# Side-chain requirements of a nanobody against an acyl carrier protein

The target is an acyl carrier protein from Cyanophyceae, with the sequence: MAKENIQVGANASDTESTSKTPTEVQQWLKNYVAELMEVAPETIDIGIPFDRYGLDSSAAIGLTGDLEDWLGIELDPTLLYDYPTIKALTQYLTTTVIAK

The starting nanobody, numbered sequentially along its chain, is: QVQLQESGGGLVQAGGSLRLSCAASGGISGFRGLAWFRQAPGKAREFAAGIRVITGYTDYEDSVKGRFTISRDNAKNTMYLQMNSLKPEDTAVYYCAATSNYGARHLDREEDYEYWGKGTQVTVSS

Predicted starting complex, target first:
């Protein structure tokens, strides 16, 4: 039998498709900002505010929309005002929104 | 000033494949979304495929899902549409489009696209 057979089918609870870990969320956000800034994700500091990376209000709205698609949940388009760093946003999402 | 230029259209037999290209003179990295729309004879222009530039998230009209693949190459400032298993009903003028409207939540809304190519004809013979 395949050692990695967990053939497909989520071997987690039936909420696996909406369950993201803090590490996954943080990495997604780093990759997003890095792509926007055209730099390597490893250079992104999770404590620096999004607007210091040049992410204006239009781009912030786009980020929340893309994040909604990835997480499969609705998010406030102005979320980055309340959680202006990757660190803060990750903590909010994983402890308040995703963890339910 | 952004200009979009399609290429790769033509005549192909049913079951065949075709790859469309859309070159953006000002680059594609600053856009929110890129899409292909198509207009068949006697019909309104309709969404075929779209891609979000930052994440690579894609969306497709149901009738082309599984047969068409949208992609982009940021280094070449070009978007592509790979069309496989073509059918006569895919015959249309195909337009590439781009938007910088970050408030656009869906890829398939024609009114959100600010920049349009002139179109390229795809004809699929039975």

All structures and outcomes here are computed, and predicted interface scores stand in for measured affinities.

## The CDR loops around target Asp66

The first step combines R32T in CDR1 with T55I in CDR2 and is predicted to weaken binding. In the starting design, binder Arg32 forms a salt bridge with target Asp66, while Thr55 rests against that aspartate and target Tyr32. Threonine cannot supply the charge, and isoleucine adds bulk, but the variant has no reliable pose in which to examine either effect.

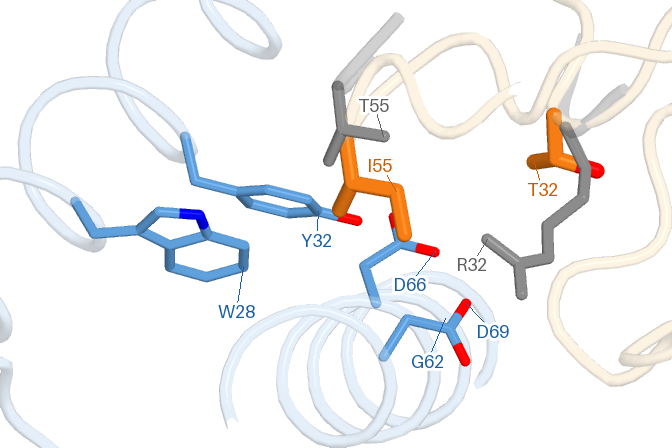
R32T and T55I overlaid on the earlier pose near target Tyr32 and Asp66, with old side chains in gray, new ones in orange and target residues in blue. In every panel, a dashed line is a polar contact in that particular model; the discussion ignores those that don't recur across predictions.

The second step, T55R with Y57N, is inferior by the score. Binder Tyr57 originally only grazes target Asp69, whereas Thr55 lies against target Tyr32 and Asp66. An arginine might seem suited to these acids, yet no dependable complex emerges, perhaps because position 55 lacks room for it.

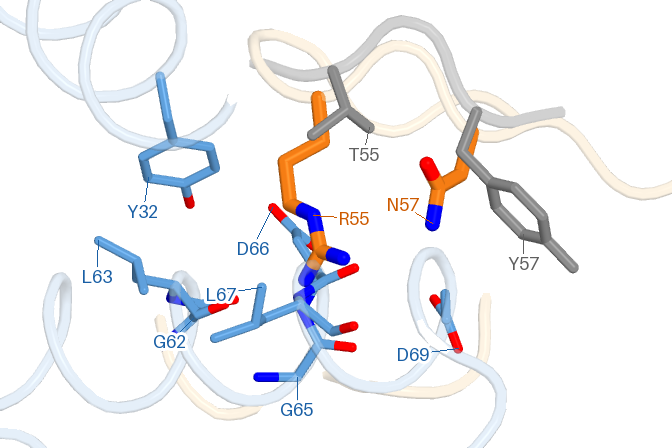
T55R and Y57N overlaid on the earlier pose near target Tyr32, Asp66 and Asp69.

Pairing S29T with R32Q in CDR1 is predicted to be deleterious. Binder Ser29 hydrogen-bonds to Glu38 in a target loop, and threonine retains a hydroxyl, but glutamine removes the charge that pairs with target Asp66. The pose becomes uncertain, and neither mutation can be blamed separately.

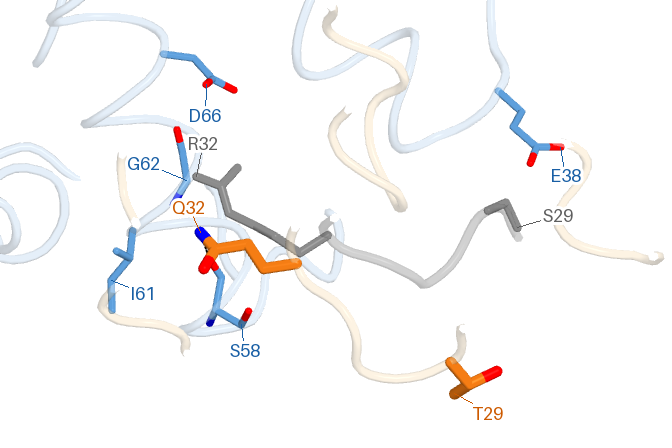
S29T and R32Q with target Glu38, Gly62 and Asp66.

R32P together with the CDR3 mutation Y102R is also predicted to weaken binding. Proline gives up the Asp66 salt bridge and constrains the backbone, while arginine replaces a ring lying over target Ser58, Ala59 and Gly62, which offer no complementary charge. These are possible costs only, since the variant cannot be placed with confidence.

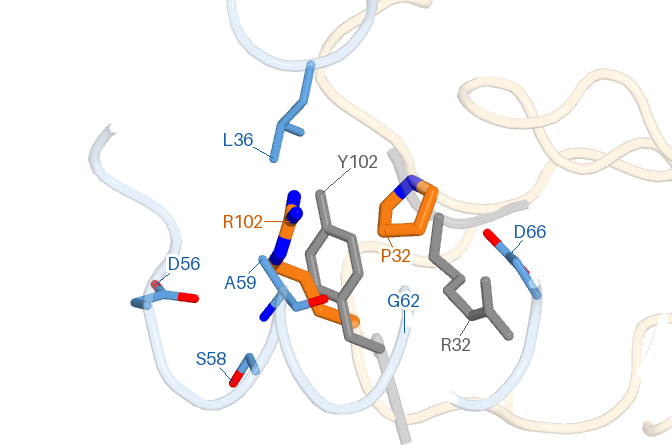
R32P and Y102R overlaid on the earlier pose near target Ser58, Ala59, Gly62 and Asp66.

## CDR2 and the target helices

T58A in CDR2 is predicted to be neutral. Neither threonine nor alanine makes a persistent contact with the target, so the lost hydroxyl appears to matter little. The starting design remains the running best.

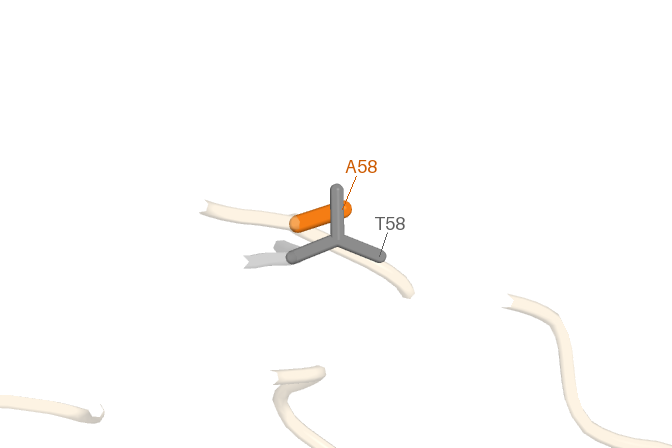
T58A, with no target residue near enough to be drawn.

The next step joins T55A to Y57L and is predicted to strengthen binding greatly. Binder Ala55 keeps the contacts with target Tyr32 and Asp66, and Leu57 settles against Asp66, where tyrosine only brushed Asp69. The pose shifts, and framework Arg72 of the binder gains a salt bridge to target Glu35. Smaller side chains may let CDR2 seat more closely against the helices, although their separate contributions are unresolved. Both mutations are carried forward in the new running best.

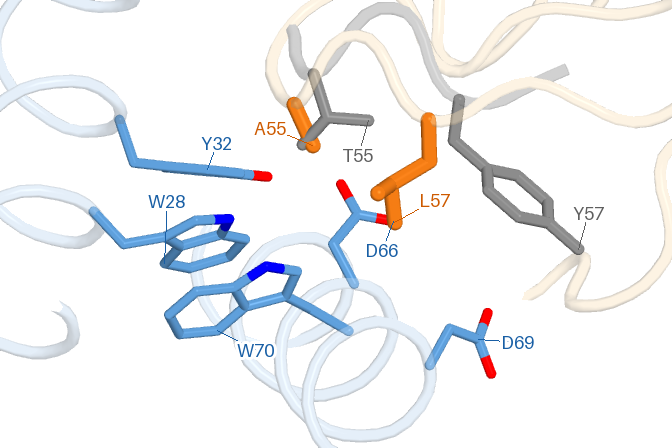
T55A and Y57L with target Tyr32, Asp66, Asp69 and Trp70.

Restoring tyrosine through L57Y, alongside G103Y in CDR3, gives an inferior score. Binder Tyr57 now lies against target Asp66, Asp69 and Trp70 and hydrogen-bonds to the backbone of Asp66 and Trp70, whereas leucine rested on Asp66. Tyr103 also engages target Ile61 more fully than glycine did. These richer contacts do not explain the loss, and they show that added contact need not improve a design.

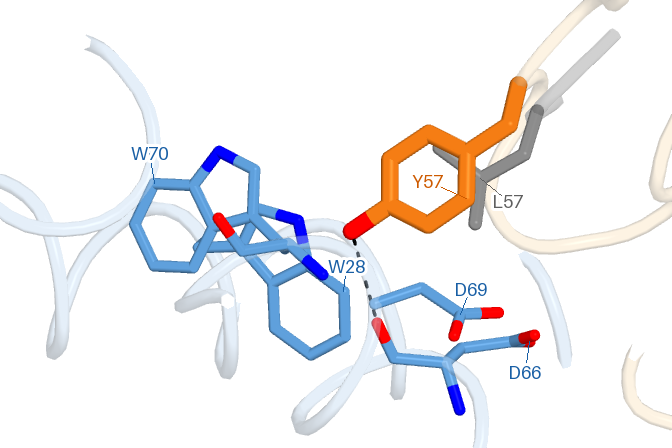
L57Y with target Trp28, Asp66, Asp69 and Trp70.

S29D with A55G is predicted to be strongly deleterious, and no credible pose remains. Binder Ser29 sits at the edge of target Glu38, where an aspartate could be repelled. Glycine removes the methyl group that meets target Tyr32 and Asp66 and may also loosen the loop.

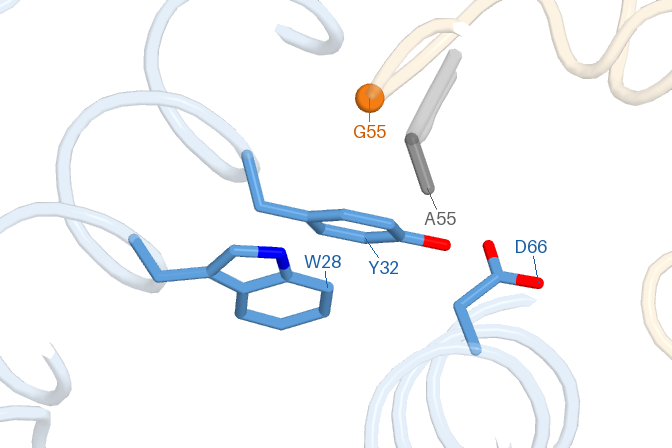
A55G with target Trp28, Tyr32 and Asp66.

Introducing arginines through I54R and L57R is predicted to weaken binding sharply. Binder Ile54 normally nestles against Tyr32, Glu35 and Leu36 of a target helix, and Leu57 against Asp66. The model no longer settles on a complex, which suggests that nearby acids do not compensate for replacing this nonpolar packing with long, charged side chains.

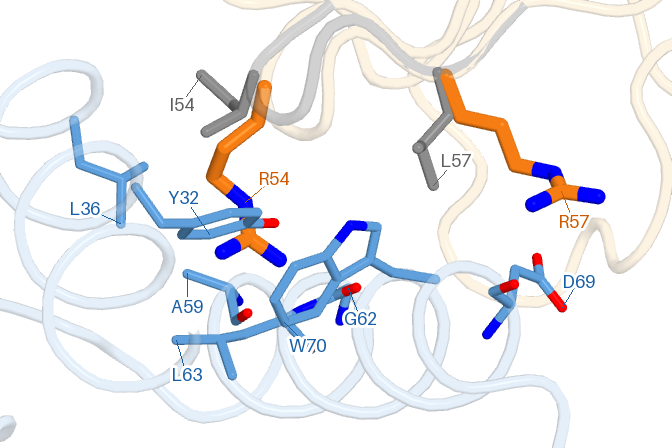
I54R and L57R overlaid on the earlier pose near target Tyr32, Leu36, Asp69 and Trp70.

## The surface from target Ser58 to Trp70

Y102V alone is far inferior by the score. In the running best, the binder's Tyr102 ring leans on target Ser58, and with valine the binding mode is undefined. The shorter side chain may be unable to support that contact while the rest of the interface is unchanged.

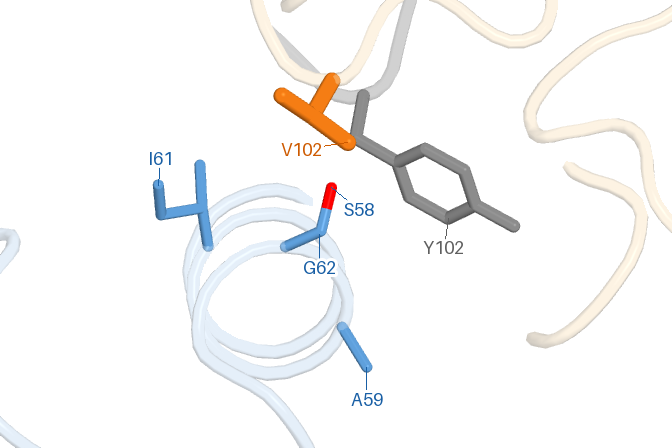
Y102V with target Ser58, Ala59, Ile61 and Gly62.

The combination of R32K and L57F is predicted to weaken binding substantially. Both original binder residues contact target Asp66, arginine through a salt bridge and leucine through packing. Lysine keeps the charge but loses the flat guanidinium group, and phenylalanine keeps the hydrophobicity in a larger, rigid shape. No trustworthy pose results, so at least one of these apparently conservative exchanges is poorly tolerated.

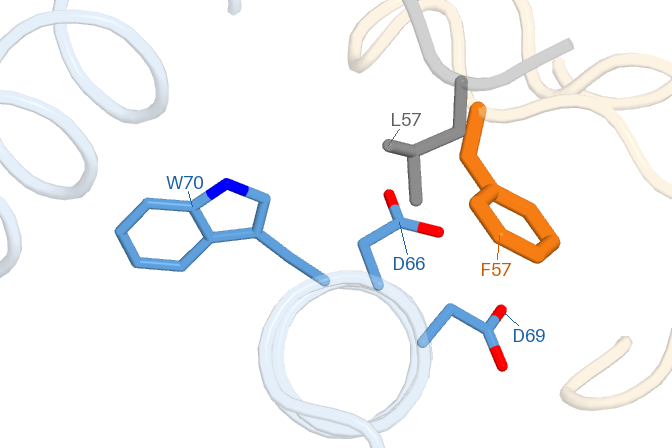
L57F with target Asp66, Asp69 and Trp70.

G103R leaves the score essentially unchanged and is not retained. Arginine, like glycine, only skims target Ile61, so this CDR3 position seems able to hold a large side chain without profiting from it. That tolerance hints that Tyr57 was the costlier half of the earlier L57Y and G103Y pair.

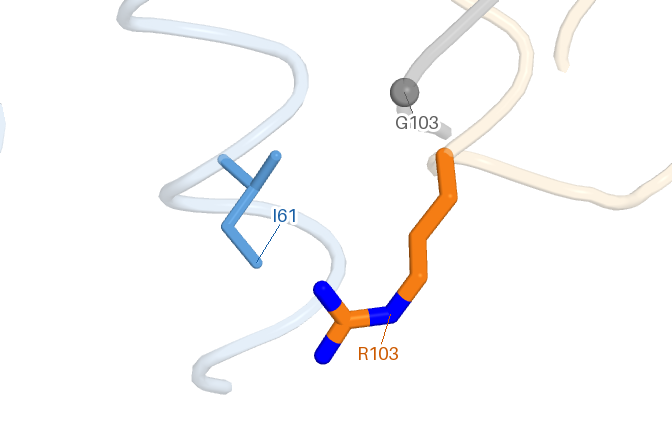
G103R with target Ile61.

A55Y is predicted to be severely deleterious. Alanine fits against target Tyr32 and Asp66, whereas the tyrosine variant has no well-defined position on the target. Because this mutation stands alone, it supports the inference that binder position 55 has little space, in keeping with the earlier isoleucine and arginine variants.

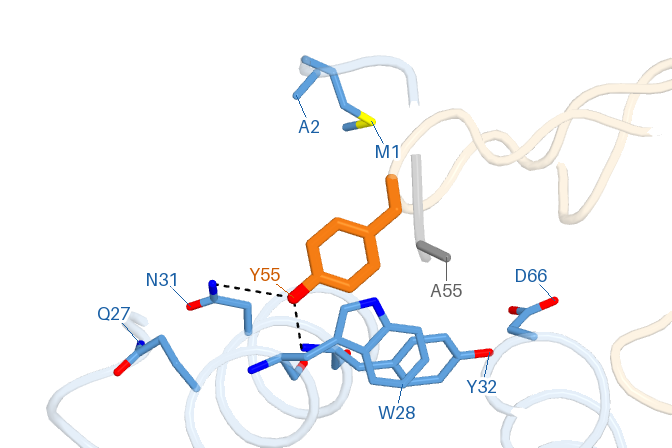
A55Y with target Trp28, Asn31, Tyr32 and Asp66.

R52Y with L57Y is much inferior to the running best by the score. Binder Arg52 in CDR2 forms salt bridges with target Asp66 and Asp69, which a neutral tyrosine cannot reproduce, and the second tyrosine replaces the leucine resting on Asp66. The pose is unresolved. Lost charge pairing is a likely cause, though position 57 may contribute.

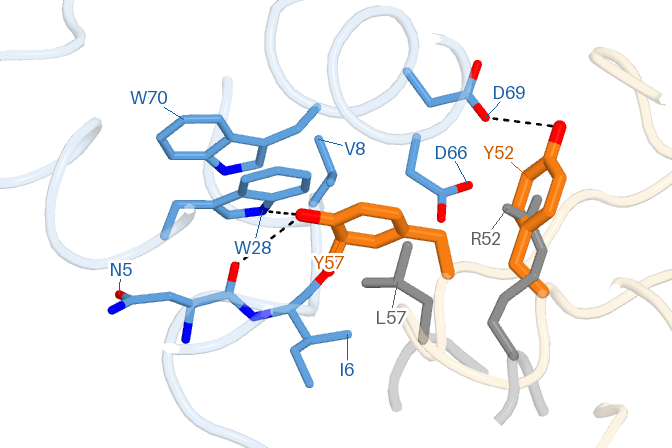
R52Y and L57Y with target Trp28, Asp66, Asp69 and Trp70.

## CDR3 and its partnership with CDR1

L107F in CDR3 is predicted to be beneficial and enters the running best. Neither leucine nor phenylalanine holds a lasting contact with the target, so the contacts do not account for the gain. An indirect effect on the shape of the loop is possible.

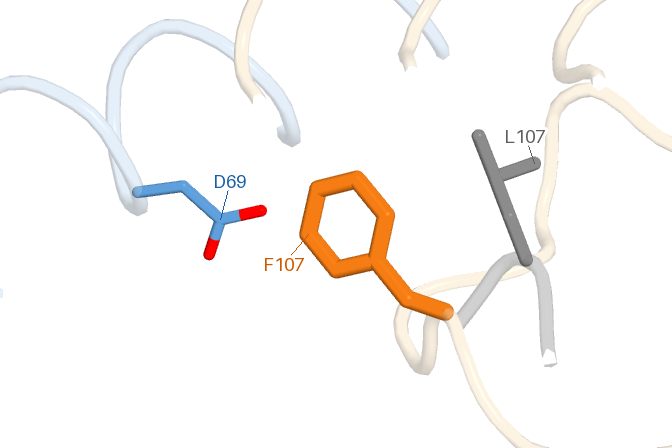
L107F with target Asp69.

The following step couples R32Y to Y102V and is predicted to strengthen binding, so both mutations are carried forward. Before it, binder Arg32 lies against target Gly62, hydrogen-bonds to its backbone and forms a salt bridge with Asp66. The binder's new Tyr32 covers Gly62 and Asp66 and hydrogen-bonds to the aspartate. Val102 meets target Ile61 and Gly62, where Tyr102 touched Ser58. The pose shifts, and binder Arg105 gains a hydrogen bond to the backbone of target Gly65.

Valine was highly unfavorable on its own, so its effect evidently depends on context, which now includes both Tyr32 and Phe107 of the binder. One interpretation is that the ring at position 32 covers the helix at Gly62, where there is no side chain to obstruct it, and that valine fits alongside. The variants carrying threonine, glutamine, proline or lysine at position 32 offered no such ring.

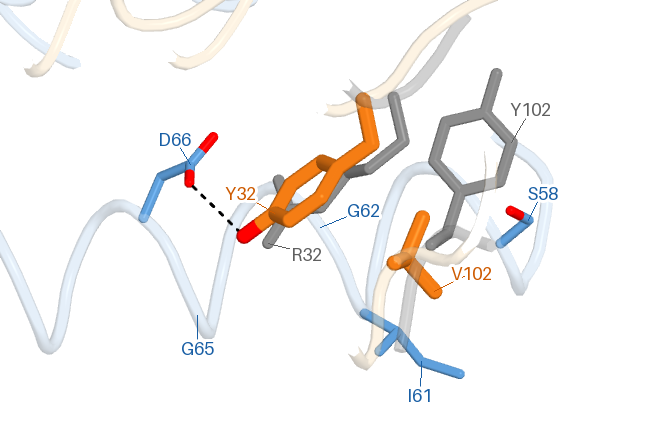
R32Y and Y102V with target Ser58, Ile61, Gly62, Gly65 and Asp66.

## The acidic helix and target Trp70

L57K is predicted to weaken binding markedly. Binder Leu57 by now rests against both Asp66 and Trp70 of the target, whereas lysine makes only a glancing contact with Asp69. The pose moves and binder Arg72 forms a salt bridge with target Glu35, but this does not offset the loss. Compact nonpolar packing appears more valuable here than positive charge.

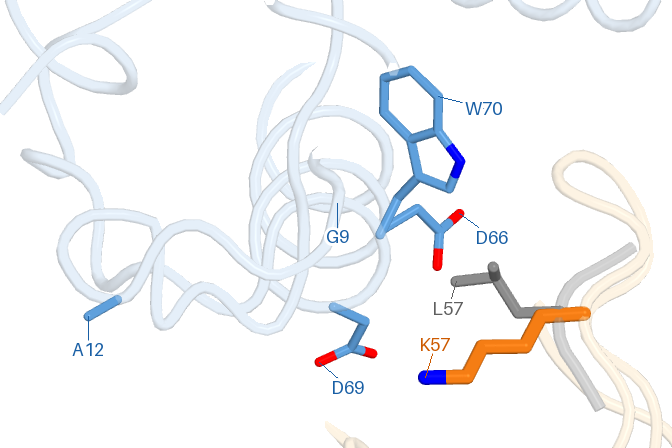
L57K with target Asp66, Asp69 and Trp70.

A55T with L57E scores far below the running best and yields no convincing complex. Threonine restores a branched side chain where alanine meets target Tyr32 and Asp66. Glutamate replaces the leucine on Asp66 and Trp70 and brings negative charge toward an acidic helix, so crowding and repulsion may both contribute.

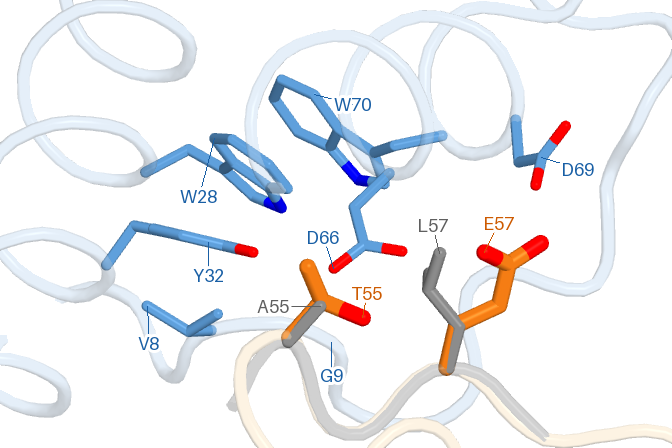
A55T and L57E overlaid on the earlier pose near target Tyr32, Asp66, Asp69 and Trp70.

T58V with R105G is predicted to be highly deleterious, leaving the pose undetermined. Binder Thr58 only brushes Asn11 in a target loop. Arg105, by contrast, lies along target Gly65 and Glu68, hydrogen-bonds to the Gly65 backbone and forms salt bridges with Glu68 and Asp69. Glycine can make none of these side-chain interactions, and since position 58 tolerated alanine earlier, R105G is the likelier cause.

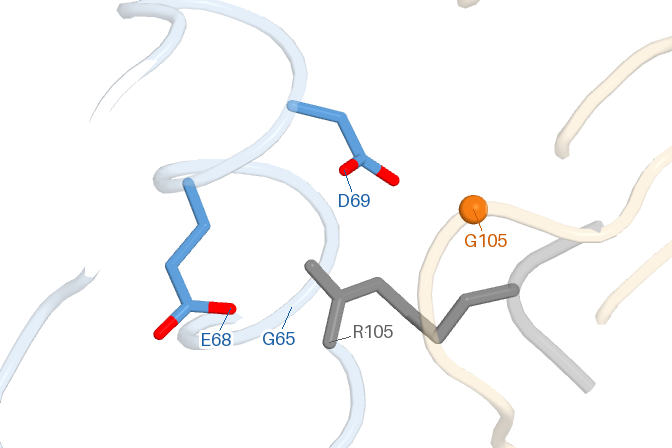
R105G overlaid on the earlier pose near target Gly65, Glu68 and Asp69.

## The interface as a whole

The best design overall carries R32Y, T55A, Y57L, Y102V and L107F. It is far superior to the starting nanobody by the score, and its interface is predicted with confidence.

Its sequence is: QVQLQESGGGLVQAGGSLRLSCAASGGISGFYGLAWFRQAPGKAREFAAGIRVIAGLTDYEDSVKGRFTISRDNAKNTMYLQMNSLKPEDTAVYYCAATSNVGARHFDREEDYEYWGKGTQVTVSS

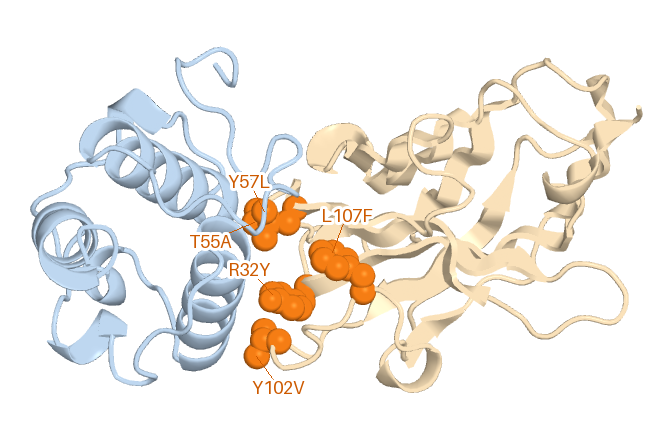
The final complex, with the target in pale blue, the binder in pale orange and side chains that differ from the start as orange spheres.

The predictions favor a binder that surrounds target Asp66 and combines well-placed positive charge with compact nonpolar packing. Binder Arg52 pairs with target Asp66 and Asp69, and Arg105 with Glu68 and Asp69. On the other target helix, binder Ile54 meets Tyr32, Glu35 and Leu36, while framework Asn74 hydrogen-bonds to Glu35. Position 55 does best with a small side chain, alanine, and position 57 with a leucine against target Asp66 and Trp70.

Over target Ile61, Gly62 and Asp66, the predictions favor binder Tyr32 and Val102 as a pair. They also prefer phenylalanine at position 107, for reasons the contacts leave open, while the single mutations at positions 58 and 103 make little difference.

The same predictions argue against bulk or glycine at binder position 55, charged or aromatic residues at 57, valine at 102 without its accompanying changes, and removal of Arg52 or Arg105, although much of this evidence comes from paired mutations. Despite the acidity of this target surface, none of the variants that introduce an arginine or lysine is predicted to strengthen binding.